User: How can a nanobody grip an exposed strand and the greasy patch beside it, with polar groups all around? The target is a DUF1330 domain-containing protein from Vibrio aestuarianus.

Target: MYEFLVGLEVSNDEVYSDYRSAMKPILKSFGGSFGFDFVVSEVLLSEVDDPINRVFTIRFPSQTAAEAFFSDSEYLKIKAQYFDASVSHTTIISSYEKAT

Starting nanobody: EVQLVESGGGLVQPGGSLRLSCAASGRTLSRYDTAWFRQAPGQEREFVAGISRTGGQTLYADSVRGRFTNSRDNSKNTLYLQMNSLRAEDTAVYYCAASSITIIGVEFLAFFFDYWGQGTLVTVSS

Predicted complex (target, then binder):
């Protein structure tokens, strides 16, 4: 399993919710899933100046599967329609091989 | 928004050195996490070296560690890759890349990067 720990600056909760609903079927088709998913009430310490108000883990069977999903043409349409309109910044906090 | 142009590729003998440059325009490189990738014929792009937007974090693929040195000169808006002790397996098209997202940690994956140069060919042959 290959996993990403992601922080977002979500600027529009309703549009971001639409993004999640639209992308989940595609994510599943690449063998991907979410793990943890948190709304952040306050950042007490950060290595970066970029704001983070949402934190989640997303995982794939492999790094190749992750690359395939994020490059998928249907996913990219959904990203352009919803994610880009609702997320002002993305921070990849960590990525790693996860034992199954 | 940012435009990237690589230069400095060419033919070099094994054990030789080259210095690649990546000139940026349109936006300052200090806004981006940046990296060098390479692609040999028939292979996927592979990470070579990365540098964080602040310059405080530098990363190297195991295959180049100790032989390659990346750096950034913000006053010239330019990335450099100093390649020493070149080997035949270093033959590839080398790409400069920039990402609008913030990447922490050791994994600079190609799909994190939004902006790419056209590439410069490095050939290591006797």
């Amino acid at each position: 399993m290959y996993e990403f720990l992601v922080g977002l600056e979500v600027s529009n909760d309703e549009v971001y919710s639409d993004y999640r609903s639209a992308m989940k079927p595609i994510l599943k088709s690449f063998g991907g899933s979410f793990g943890f998913d948190f709304v952040v009430s306050e950042v007490l310490l950060s290595e970066v100046d970029d704001p983070i108000n949402r934190v989640f883990t997303i995982r794939f069977p492999s790094q190749t599967a992750a690359e395939a999903f994020f490059s998928d043409s249907e996913y990219l349409k959904i990203k352009a329609q919803y994610f880009d309109a609702s997320v002002s910044h993305t921070t990849i906090i960590s990525s790693y091989e996860k034992a199954t | 928004e940012v435009q990237l142009v690589e230069s400095g590729g060419g033919l070099v003998q094994p054990g030789g050195s080259l210095r690649l440059s990546c000139a940026a325009s349109g936006r300052t490189l200090s806004r981006y996490d940046t990296a060098w990738f390479r692609q040999a014929p028939g292979q996927e792009r592979e990470f070579v070296a990365g540098i964080s937007r602040t310059g405080g974090q530098t990363l190297y693929a195991d295959s180049v560690r100790g032989r390659f040195t990346n750096s950034r000169d913000n006053s010239k808006n330019t990335l450099y890759l100093q390649m020493n002790s070149l080997r035949a397996e270093d033959t590839a098209v080398y790409y400069c890349a920039a990402s609008s997202i913030t990447i922490i940690g050791v994994e600079f994956l190609a799909f994190f990067f939004d902006y790419w140069g056209q590439g410069t060919l490095v050939t290591v042959s006797s």

Advisor: It has to satisfy backbone hydrogen bonds while covering nonpolar surface. In the starting design, CDR3 pairs with the target strand at T90 and I92, and binder L109, F111 and F112 gather around target F4. In CDR2, R53 forms a salt bridge with target D50. Numbering runs sequentially along each chain, without an antibody scheme. All structures and outcomes here are computed, not measured.

User: What does L109F do in the binder?

Advisor: It is predicted to stabilize the complex and becomes the working design. Both side chains lie against target Y2, F4 and Q63, but a flat ring probably fits those aromatic neighbours better.

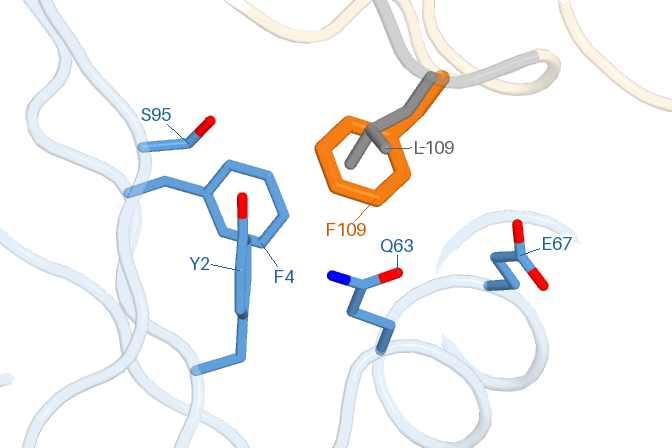
L109F beside target Y2, F4, Q63 and E67, with the old side chain gray, the new one orange and target residues blue. Dashes in these pictures mark polar contacts in a single prediction; a bond that most other predictions lack is treated as absent in the text.

User: And F112W, nearby in CDR3?

Advisor: Predicted stability is about the same, so F112 stays. Tryptophan meets target F4 and I92 just as phenylalanine does, finding no new partner for its extra bulk.

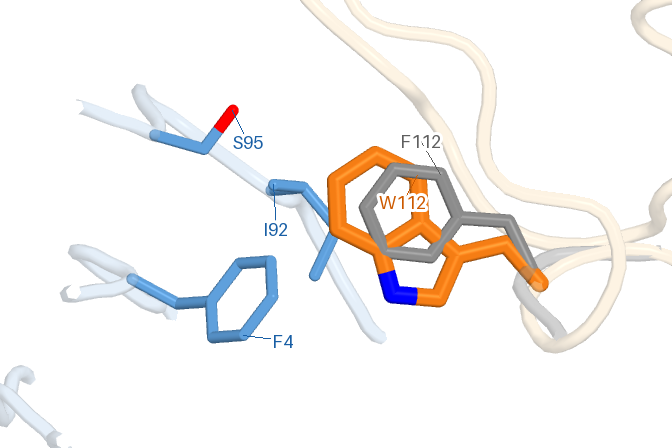
F112W with target F4, I92 and S95.

User: What about F109Q?

Advisor: This mutant is predicted to destabilize the complex. Glutamine hydrogen-bonds to target Y2 and Q63, and binder V106 gains contact with target S94, but position 109 leaves target F4. Polar bonds, which compete with water, apparently cannot replace the ring's packing.

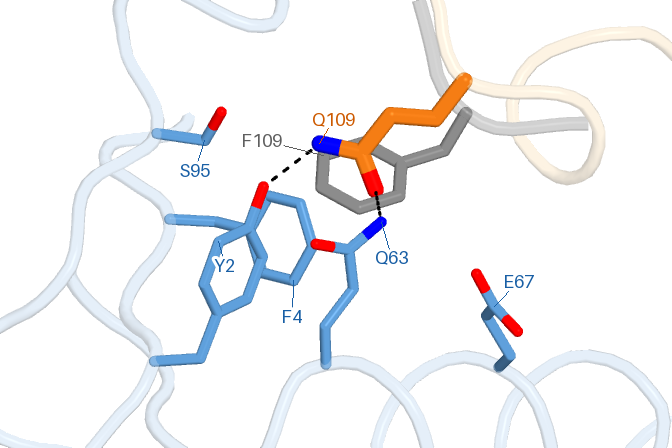
F109Q with target Y2, F4, Q63 and E67.

User: Suppose E107N and F112V come together.

Advisor: The pair is predicted to destabilize the complex. Binder 107 keeps its hydrogen bond to target Y2 and trades Q63 for S95. Valine at 112 still reaches target I92 but not F4. That lost cover is a plausible cause, though this mutant cannot separate the changes.

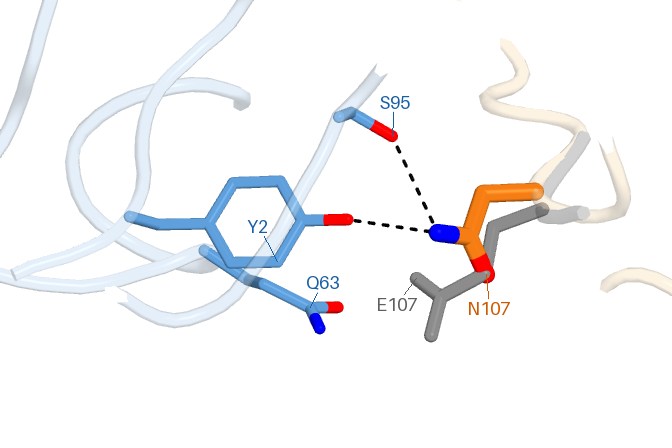
E107N with target Y2, Q63 and S95.

User: How does F111V fare?

Advisor: A less stable complex is predicted. The ring spans target F4 and helix residues E67 and F70, whereas valine reaches only F70. Binder F112 shifts from target I92 to F70, binder I103 settles against I92, and the R53 salt bridge disappears. Shrinking this side chain seems to unsettle the wider interface.

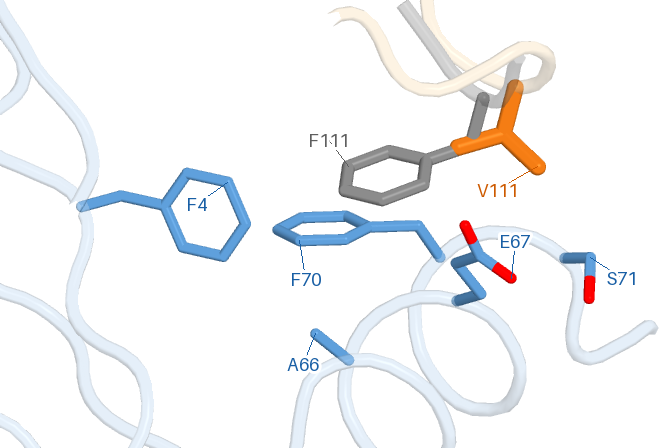
F111V with target F4, A66, E67 and F70.

User: What happens with I101E?

Advisor: The change is predicted to destabilize the complex. Isoleucine rests on target T90 and I92, while glutamate keeps only T90. A carboxylate is probably a poor substitute beside nonpolar I92.

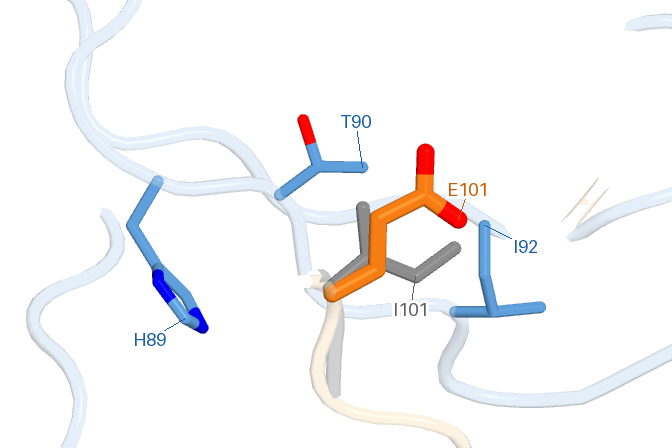
I101E with target H89, T90 and I92.

User: And its neighbour, with S100L?

Advisor: The prediction hardly moves, and S100 is retained. Either residue only grazes target H89, so the added hydrocarbon seems to have little to cover.

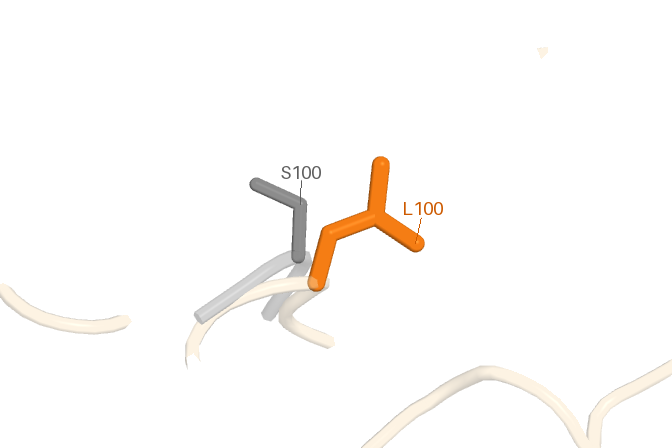
S100L, with no target residue near enough to be drawn.

User: What does I104F do?

Advisor: It leaves predicted stability roughly level and is not kept. The backbone hydrogen bond to target I92 and the contact with V48 persist, while the ring exchanges target I93 for E47. The gain and loss may cancel.

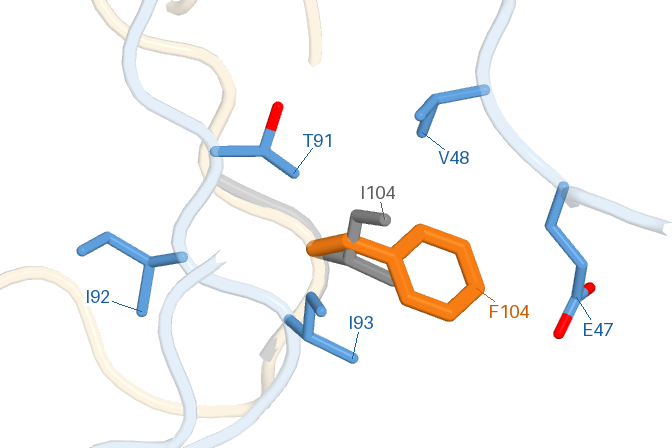
I104F with target E47, V48, T91, I92 and I93.

User: How about F109L with F111L?

Advisor: Together they are predicted to destabilize the complex. L109 keeps target Y2, F4 and Q63, while L111 holds F4 and E67 but loses F70. Reversing the favorable L109F could account for the result, so the cost of F111L itself is uncertain.

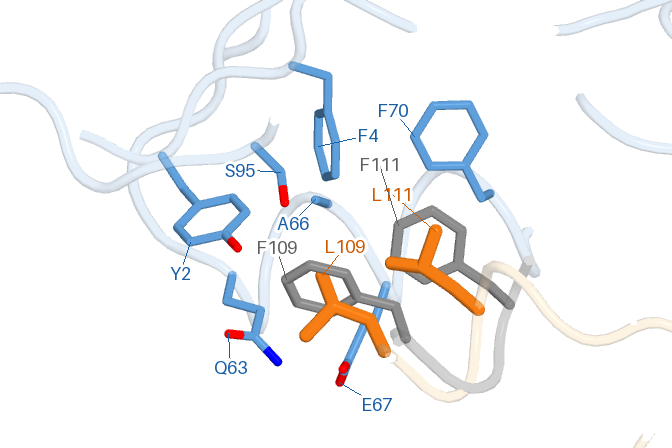
F109L and F111L with target Y2, F4, Q63, E67 and F70.

User: What comes of I103L?

Advisor: No real difference is predicted, so I103 remains. Leucine sits more fully against target I92, which isoleucine only skims, and binder V106 picks up target I92 and S94. Added contacts evidently need not improve a prediction.

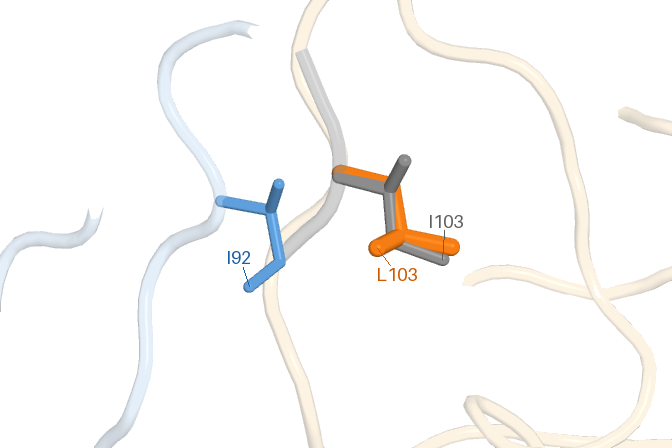
I103L with target I92.

User: And F109L combined with F112W?

Advisor: This combination is predicted to destabilize the complex. L109 retains the same neighbours, and W112 adds target F70 to F4 and I92. Since F112W alone is neutral in this background, losing the ring at 109 is the likelier cause.

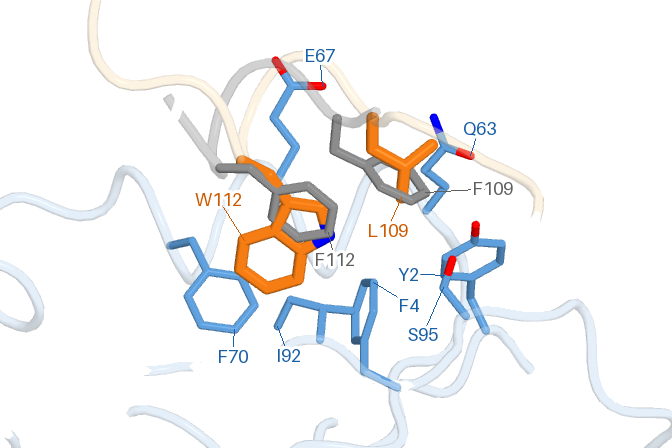
F109L and F112W with target Y2, F4, Q63, F70 and I92.

User: What does F112V do alone?

Advisor: Destabilization is predicted. Valine keeps target I92 but loses F4, and binder R53 loses its bridge to target D50. This change could therefore explain the earlier result with E107N, and suggests that 112 must be large enough to reach F4.

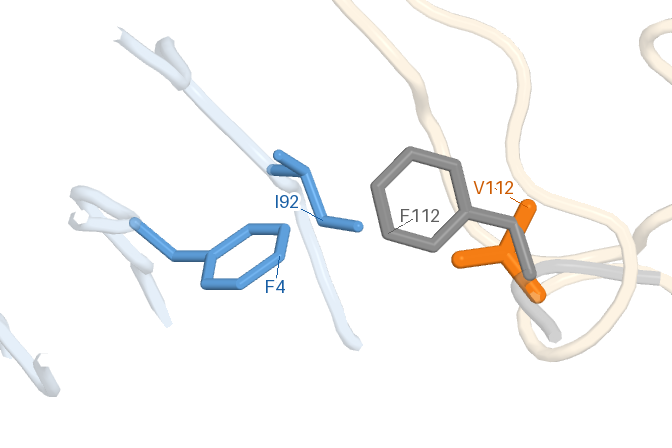
F112V with target F4 and I92.

User: What about I104L?

Advisor: This mutant is predicted to stabilize the complex and takes over as the working design, alongside F109. Leucine preserves the backbone bond to target I92 and contacts with V48 and I93, and adds T91. Branching farther from the backbone may fit better, although isoleucine also reaches T91 in the starting design, so that contact is an incomplete explanation.

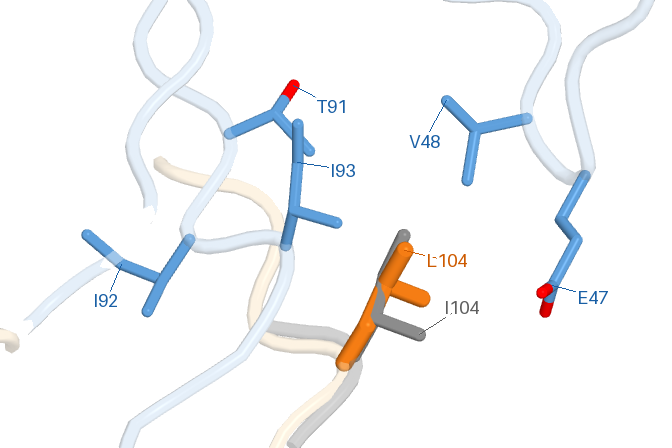
I104L with target E47, V48, T91, I92 and I93.

User: How do T54V and G105T fare together?

Advisor: They are predicted to stabilize the complex, and both enter the working design. In CDR2, T54 has no lasting target contact, and valine only brushes target V48. G105 skims target I92, I93 and S94, whereas threonine nestles against I92, S94 and S95. Its methyl and hydroxyl plausibly suit this mixed surface, but neither change is tested alone, so neither can take the credit.

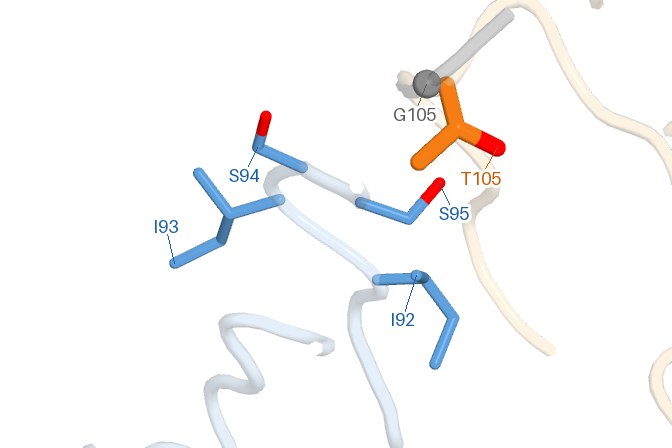
G105T with target I92, I93, S94 and S95.

User: And E107T?

Advisor: Predicted stability is essentially unchanged, and E107 stays. By now glutamate makes only glancing contact with target Y2, Q63 and S95, and threonine does likewise with Y2 and S95. Little seems to depend on this charge.

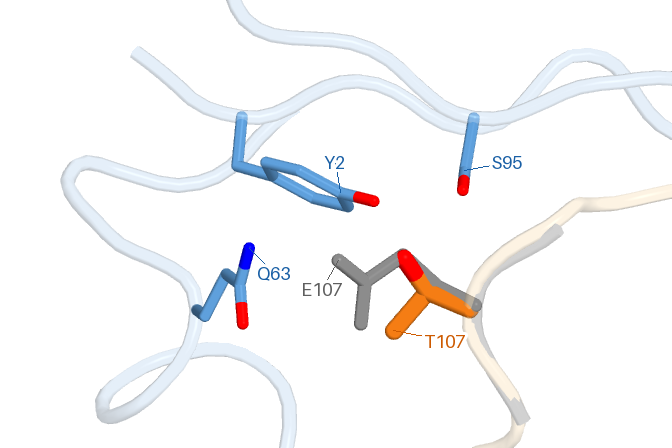
E107T with target Y2, Q63 and S95.

User: What if R53K accompanies F112W?

Advisor: The prediction is a destabilized complex. Lysine keeps the positive charge but loses the salt bridge to target D50, merely grazing H89. W112 adds target F70 and binder E107 bonds to target Y2, but binder F111 loses target F4. Either change could be responsible.

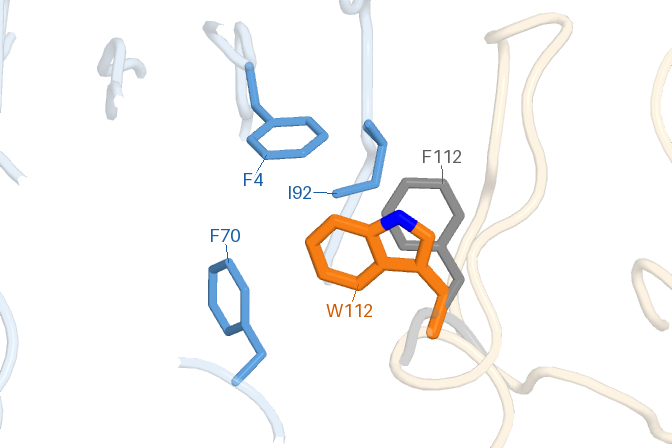
F112W with target F4, F70 and I92.

User: And F112W alone on this working design?

Advisor: Here it is predicted to destabilize the complex, despite being neutral earlier. W112 keeps target F4 and I92, and binder E107 again bonds to target Y2, but binder F111 again loses F4. The larger ring may crowd its neighbour in the altered loop. The previous result therefore cannot be pinned on R53K.

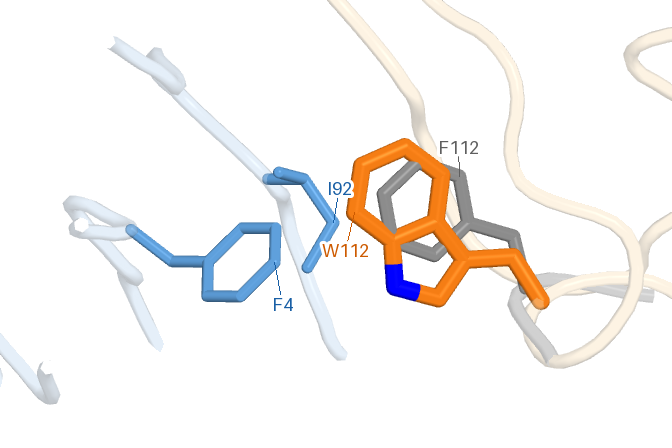
F112W with target F4 and I92.

User: Which design comes out best overall?

Advisor: The one carrying T54V, I104L, G105T and L109F. Its complex is predicted to be far more stable than the starting one, and its interface is modelled with confidence.

Final design: EVQLVESGGGLVQPGGSLRLSCAASGRTLSRYDTAWFRQAPGQEREFVAGISRVGGQTLYADSVRGRFTNSRDNSKNTLYLQMNSLRAEDTAVYYCAASSITILTVEFFAFFFDYWGQGTLVTVSS

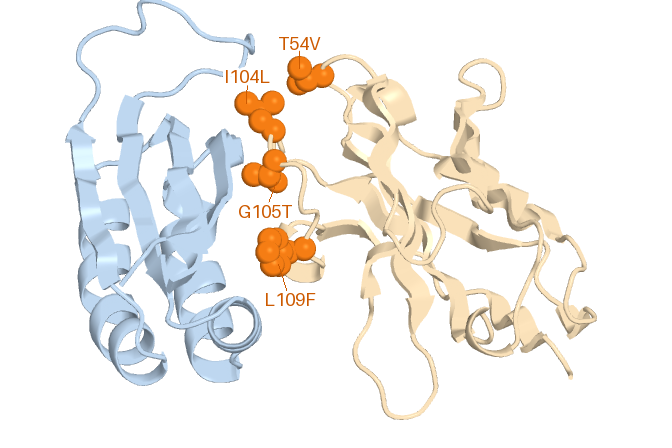
The whole final complex, with the target pale blue, the binder pale orange and side chains that differ from the start as orange spheres.

User: So what does this target want from a binder?

Advisor: The predictions favor a CDR3 that pairs with the target strand and covers the adjoining aromatic patch. Binder T102 and L104 supply the backbone hydrogen bonds, and T102 also bonds to target D50 and H89, though it is never varied. Along that strand, the favored side chains are nonpolar isoleucine at 101 and leucine at 104, with threonine at 105 supported only together with V54. R53 provides the salt bridge to target D50, but its importance is not isolated.

Around target F4, the predictions favor phenylalanine at binder 109, 111 and 112, extending the cover to target Y2, F70 and I92. Positions 100, 103 and 107 tolerate the single changes tried. The things to avoid are glutamate at 101, glutamine or leucine at 109, valine at 111 or 112, and tryptophan at 112 in the final loop.